# Nanobody recognition of a bacterial single-stranded DNA-binding protein

The target is a bacterial single-stranded DNA-binding protein: MNSVSLTGYLVANIESTEKGFVNFLLIAPRSASPGGTPRTDAIPCSCSGSEAAFAKAYLKKGSNIKVTGSIRVYGKEWCVNVNKISIGT

The starting binder is a nanobody, numbered sequentially along its chain: QVQLVESGGGLVQAGGSLRLSCAVSGRTSIFAAEGWFRQAPGKEREFVATIRGLGGSTLYADSVKGRFTISRDTAKNMVFLQMNSLKIEDTALYYCAVLDFFFGYDNRDESNYDYWGQGTQVTVSS

Co-folded model of the target and the binder:
Amino acid sequence: MNSVSLTGYLVANIESTEKGFVNFLLIAPRSASPGGTPRTDAIPCSCSGSEAAFAKAYLKKGSNIKVTGSIRVYGKEWCVNVNKISIGT
Amino acid sequence: QVQLVESGGGLVQAGGSLRLSCAVSGRTSIFAAEGWFRQAPGKEREFVATIRGLGGSTLYADSVKGRFTISRDTAKNMVFLQMNSLKIEDTALYYCAVLDFFFGYDNRDESNYDYWGQGTQVTVSS
Repeated sequence: MNSVSLTGYLVANIESTEKGFVNFLLIAPRSASPGGTPRTDAIPCSCSGSEAAFAKAYLKKGSNIKVTGSIRVYGKEWCVNVNKISIGT
Repeated sequence: QVQLVESGGGLVQAGGSLRLSCAVSGRTSIFAAEGWFRQAPGKEREFVATIRGLGGSTLYADSVKGRFTISRDTAKNMVFLQMNSLKIEDTALYYCAVLDFFFGYDNRDESNYDYWGQGTQVTVSS
């Protein structure tokens, strides 16, 4: 099984490519350390097809979203291959 | 729209060094690859090196491994090719190129690259 489910927010607008992919960094908050500053992870995400069209239409800097998908790896590089985006859920 | 401008080419003696620069204007994807290709007179254009993704992983043609180093400065939108121990057979027109989304595409294959510069000439003399 290769399955990922994440919630987070965008700090920059999405990126469209010539090959029809839409890319973004999802900022996923982590639990704060006791007495410490909250930390986040910047998760590289990519989508295509209908999810790319959805992202172009609705996602912008500041959007809060849930993504589901899988980990895609190429050499030492990786991303979440997103197959579903949900706003505010 | 992405535009690429190479510079730093010139005449150099065998065993010498040159550093090529590529200024990248416009926005590229966080999953883009930047590459260098070269074409010697009468030959097909060939892959030299690529750097890709957020991690900056690299690939080199066997003929340049250990002598050439690709790098980038993302703050300045620059890609570089440091060429050391130059040989006469390195004489070519050197092109900078961008592949917008490198996952699942052969990064050594020029047909996968979406944007190209005009090229800068490197001539290695004996």

All structures and binding effects described here are computed predictions, not measurements.

## The binder's loops along the target's strands

In round 1, T28A+I30W+G104L is predicted to bind worse than the running best, here the starting nanobody. The binder's Ile30 lies against target Glu15, Asn23, Phe24 and Leu25, while its Thr28 and Gly104 only graze the surface. Tryptophan may be too bulky for that site, but the variant has no reliable pose and any of the replacements could be responsible.

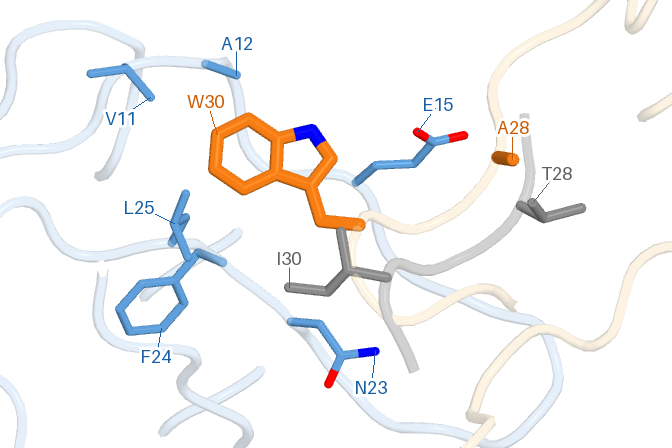
I30W and T28A near target Glu15, Asn23, Phe24 and Leu25, with old side chains in gray, new ones in orange and target residues in blue. These views use one predicted model apiece and draw its polar contacts as dashes; only those that persist from model to model count as bonds in the text.

In round 2, the computed affinity of D100N+D106S declines relative to the running best. The binder's Asp100 rests on target Thr17 and hydrogen-bonds to the backbone of Glu18, whereas its Asp106 only brushes target Tyr74. Asparagine keeps the shape of aspartate without the charge, which might weaken that bond, though the variant's placement is too uncertain to tell.

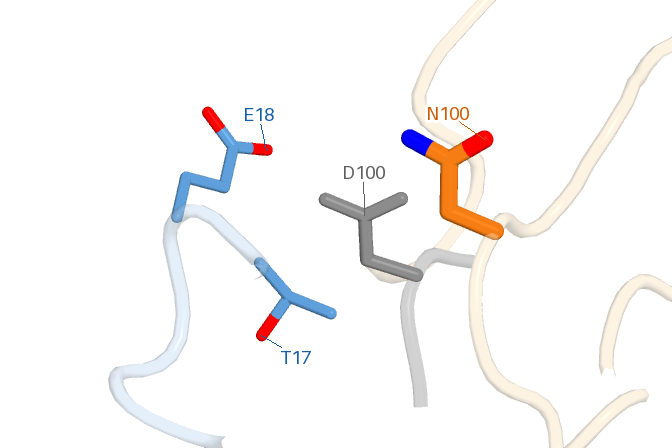
D100N beside target Thr17 and Glu18.

The binder bearing E34M+R52S, in round 3, is predicted to underperform the running best. Its original Glu34 has no lasting contact with the target, and Arg52 just reaches target Tyr74 and Glu77. No dependable pose emerges, and these faint contacts do not explain the loss.

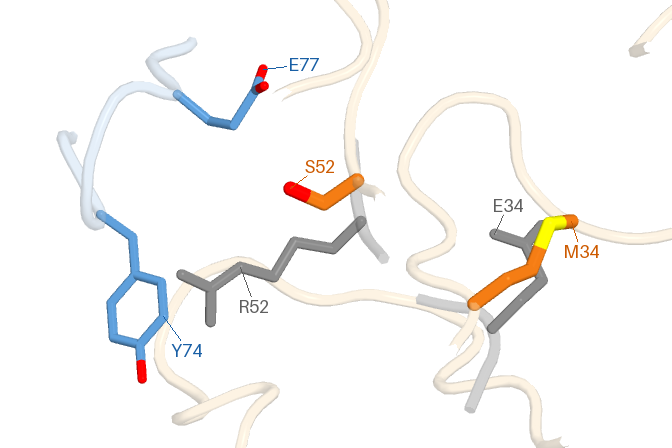
R52S and E34M, with target Tyr74 and Glu77.

When round 4 puts S57E+D100S+Y105F into the binder, predicted affinity falls. The binder's Ser57 hydrogen-bonds to target Glu77, so a glutamate there could bring like charges together. The variant also gives up the Asp100 carboxylate and the hydroxyl of Tyr105, which leans on target Lys19. Its pose is unresolved, and the effects cannot be separated.

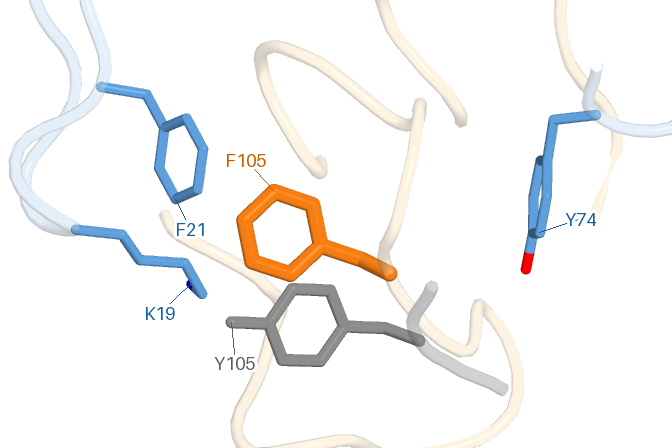
Y105F among target Lys19, Phe21 and Tyr74.

Relative to the running best, S29T+L54V+D100I is expected to bind worse in round 5. The binder's Ser29 hydrogen-bonds to target Asn23, and its Leu54 skims target Leu25, Pro44 and Glu77. Those replacements are conservative, whereas isoleucine at 100 has no polar group to offer the target's Glu18 backbone. That is a plausible cost, but no trustworthy pose supports it.

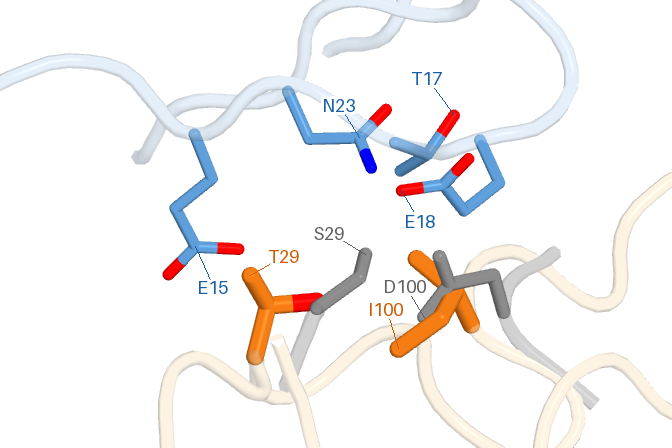
S29T and D100I laid onto the earlier design's pose, near target Glu15, Thr17, Glu18 and Asn23.

In round 6, the modelled affinity of F103W+N112W drops below that of the running best. The binder's Phe103 nestles among target Arg72, Val73, Tyr74, Glu77, Trp78 and Cys79, and the backbone of its Asn112 hydrogen-bonds to target Lys19. A large indole could crowd either site, and the variant cannot be placed with confidence.

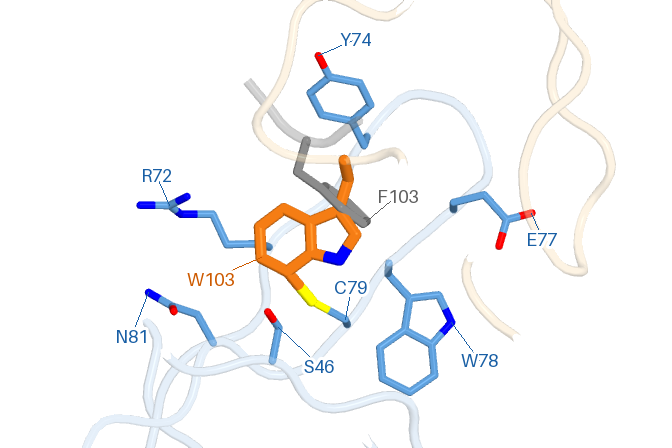
F103W among target Arg72, Tyr74, Glu77, Trp78 and Cys79.

The binder bearing D100Y alone is expected to underperform the running best in round 7. It has no reliable pose, but this time the loss belongs to one position. The short aspartate seems to suit target Thr17 and the Glu18 backbone in a way that a long aromatic side chain does not.

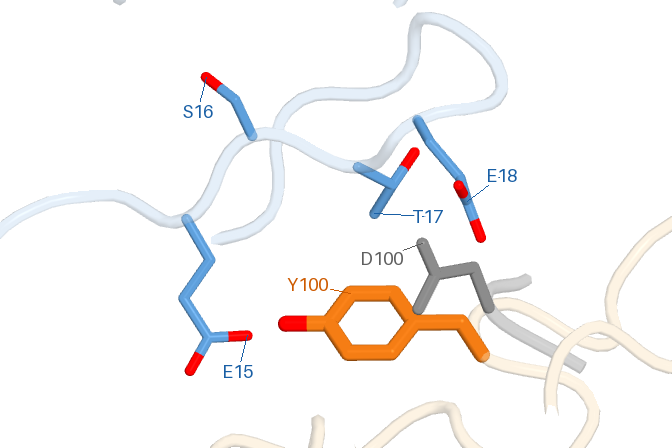
D100Y beside target Glu15, Ser16, Thr17 and Glu18.

## CDR1 and its neighbours

When round 8 puts F31L into the binder, predicted affinity rises sharply, and the variant becomes the running best. Phe31 lies across target Asn23, Pro44, Cys45, Ser46 and Cys79, of which leucine keeps only Asn23 and Cys79. The binder's Ile30 also loses touch with Asn23, but in CDR2, Leu54 now packs against target Pro44 and Ser57 against Glu77. The smaller side chain may let neighbouring loops settle closer, so that fit matters more than the area one residue covers.

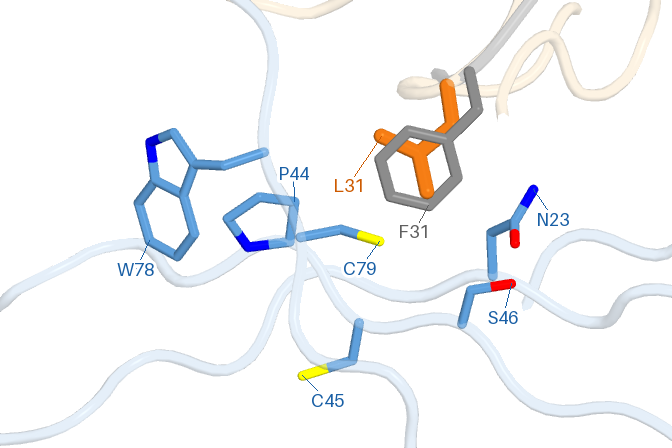
F31L among target Asn23, Pro44, Cys45, Ser46 and Cys79.

Relative to the running best, S29K+R52I+N107D is predicted to bind better in round 9 and is carried forward. Ser29, by now hydrogen-bonded to target Glu15 and Asn23, gives way to a lysine that lies along Glu15 and bonds to the Ser16 backbone. Ile52 presses against target Tyr74 and Glu77, where arginine only grazed Glu77. Asp107 turns a passing contact with Tyr74 into packing and hydrogen bonds.

Elsewhere, the binder's Ile30 regains target Asn23, and its Leu54 adds a backbone hydrogen bond to target Glu77. Each replacement offers something plausible, and this round cannot divide the credit.

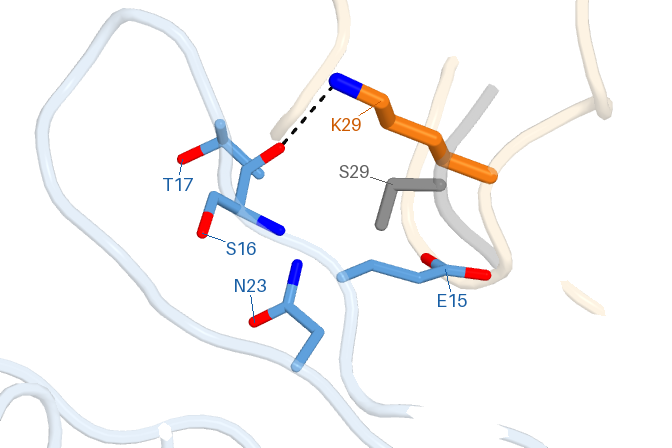
S29K beside target Glu15, Ser16, Thr17 and Asn23.

In round 10, the computed affinity of T28I+E34T improves over the running best, and both replacements stay. Thr28 only brushes target Glu15, and neither new residue touches the target steadily. The binder's Phe101 gains contact with target Lys19. An indirect effect on loop shape is possible, but the contacts give no clear explanation.

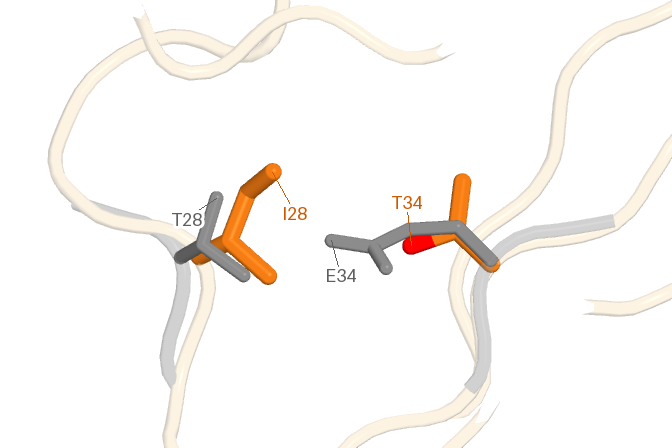
T28I and E34T, with no target residue near enough to be drawn.

## CDR2 and CDR3 around the target's Tyr74 and Glu77

The binder bearing F102Y, in round 11, is predicted to underperform the running best. Both rings lie against target Tyr74 and Glu77, so the added hydroxyl finds no new partner. Meanwhile the binder's Leu54 loses its backbone hydrogen bond to Glu77, which suggests that the hydroxyl disturbs the fit where the two loops meet.

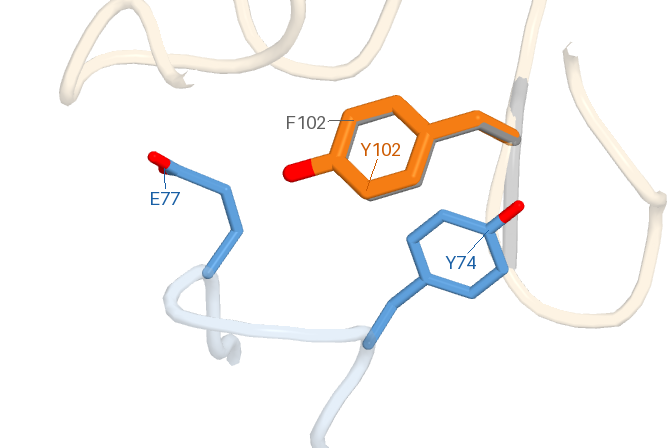
F102Y against target Tyr74 and Glu77.

When round 12 puts G56Y+D100Y into the binder, predicted affinity falls steeply, with no credible pose. The binder's Gly56 is barely in contact with target Glu77, but a ring there could strain a turn that depends on glycine's flexibility. D100Y, already unfavorable alone, removes a negative charge lying close to target Glu18, along with the side chain suited to its backbone.

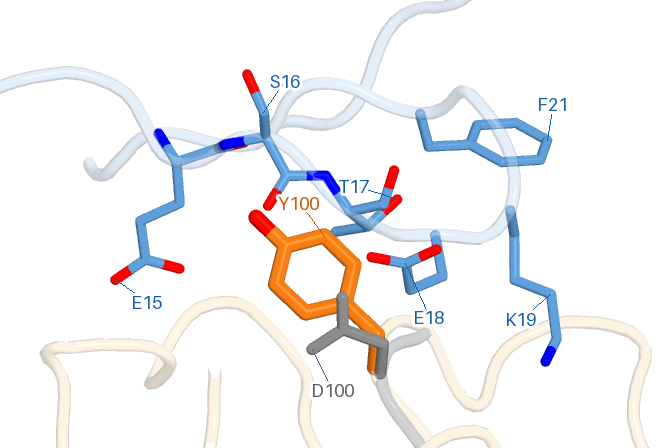
D100Y laid onto the earlier design's pose, near target Thr17, Glu18, Lys19 and Phe21.

Relative to the running best, L31F+L54F+Y105D is expected to bind far worse in round 13. Phe31 again reaches target Pro44 and Cys45. Phe54 keeps target Leu25 and gains Ala42, but gives up leucine's contact with Pro44 and its backbone bond to Glu77. Asp105 trades packing on target Lys19 for a salt bridge and adds a backbone bond to Tyr74.

The binder's Ile30 also loses target Asn23, and Asp100 loses its bond to the Glu18 backbone. Round 8 makes Phe31 a likely contributor, and the new salt bridge does not rescue the combination.

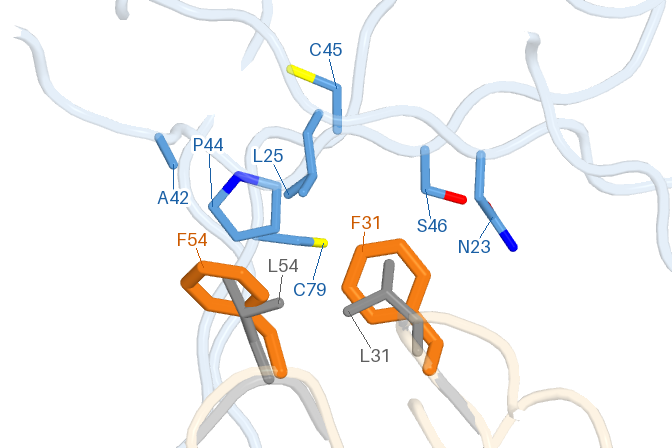
L31F and L54F near target Asn23, Leu25, Ala42, Pro44 and Cys79.

In round 14, the modelled affinity of G53L+L99V+G104D sinks far below that of the running best. The binder's Gly53, Leu99 and Gly104 only graze target Glu77, Lys19 and Arg72, respectively. Aspartate might seem a natural partner for Arg72, but no convincing pose appears. The contacts leave the loss unexplained, although replacing glycines could distort the loops.

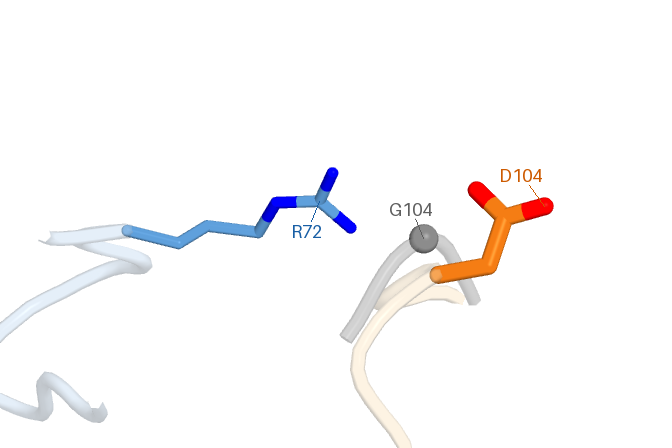
G104D beside target Arg72.

## The target's Glu15 to Lys19 stretch and the adjoining strands

The binder bearing D114E, in round 15, is predicted to perform like the running best, which is retained. Either acid packs against target Glu18 and forms a salt bridge with Lys19, so the site appears to tolerate the extra length. The binder's Phe101 loses contact with Lys19 at no evident cost, making that contact a doubtful explanation for round 10.

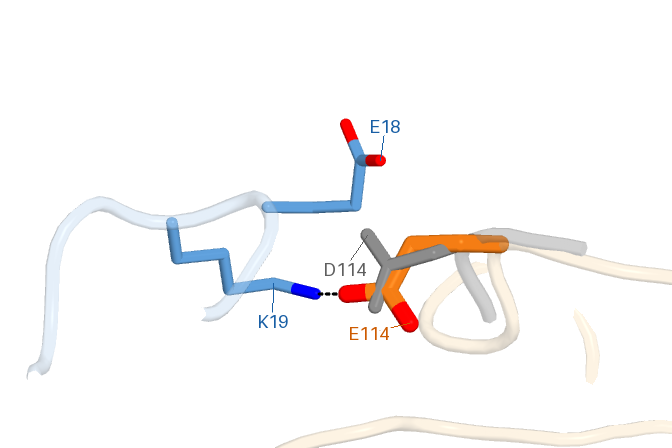
D114E beside target Glu18 and Lys19.

When round 16 puts L54Y+F103L+D106W into the binder, predicted affinity falls a long way. Leucine at 103 may underfill the site that phenylalanine occupies among target Arg72, Val73, Tyr74, Trp78 and Cys79. Tyrosine adds bulk where Leu54 meets target Leu25 and Pro44, as does tryptophan where Asp106 brushes Tyr74. The pose is uncertain, and no replacement can be singled out.

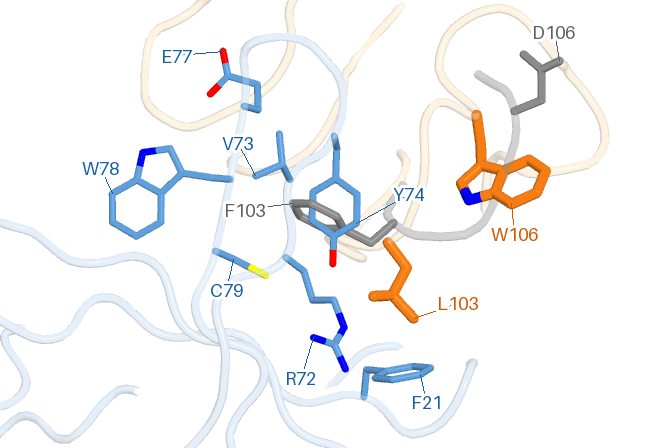
F103L and D106W near target Arg72, Val73, Tyr74, Trp78 and Cys79.

Relative to the running best, K29S is predicted to bind far worse in round 17. Serine recovers its hydrogen bonds to target Glu15 and Asn23 but loses lysine's packing on Glu15 and its bond to the Ser16 backbone. The binder's Ile30 slips off target Asn23, while its Leu99 gains Lys19. This reversal isolates Lys29 as valuable, presumably for its reach and perhaps for its positive charge near an acidic residue.

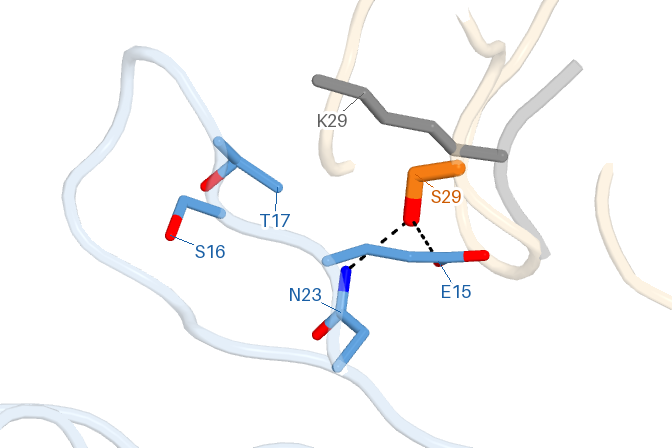
K29S beside target Glu15, Ser16, Thr17 and Asn23.

## The whole interface

The overall best design comes from round 10 and carries T28I+S29K+F31L+E34T+R52I+N107D. It has a confidently modelled interface and is predicted to bind far better than the starting nanobody.

Its sequence is: QVQLVESGGGLVQAGGSLRLSCAVSGRIKILAATGWFRQAPGKEREFVATIIGLGGSTLYADSVKGRFTISRDTAKNMVFLQMNSLKIEDTALYYCAVLDFFFGYDDRDESNYDYWGQGTQVTVSS

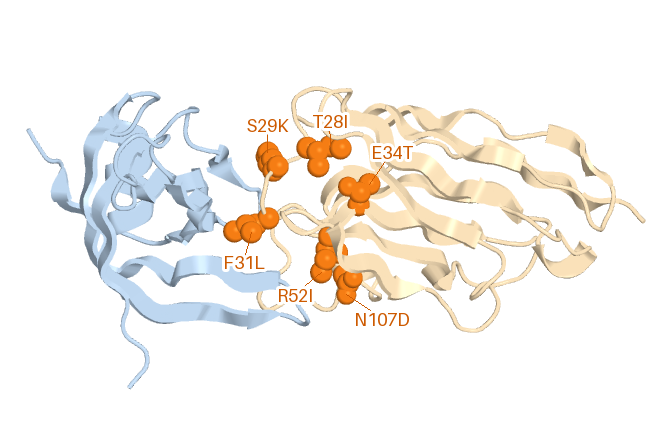
The final complex, with the target in pale blue, the binder in pale orange and side chains that differ from the start as orange spheres.

In CDR1, the predictions favor lysine at 29 reaching target Glu15 and Ser16, and leucine over phenylalanine at 31 against target Asn23 and Cys79. Both preferences rest on single replacements. Between them, Ile30 covers target Asn23 to Leu25.

Around target Tyr74 and Glu77, the favored design has aliphatic side chains at 52 and 54, hydrogen bonds from Leu54, Gly55 and Ser57, and plain phenyl rings at 102 and 103. Asp107 bonds to Tyr74, though its benefit, like that of Ile52, is seen only in combination. Along target Thr17 to Phe21, the predictions favor keeping Asp100, the aromatic Phe101, Tyr105 and Tyr115, and either acid at 114 facing Lys19.

The clearest replacements to avoid are serine at 29, phenylalanine at 31 and tyrosine at 100 or 102. Larger rings at 30 or 54, resizing Phe103 and replacing loop glycines also accompany predicted losses, though only alongside other changes.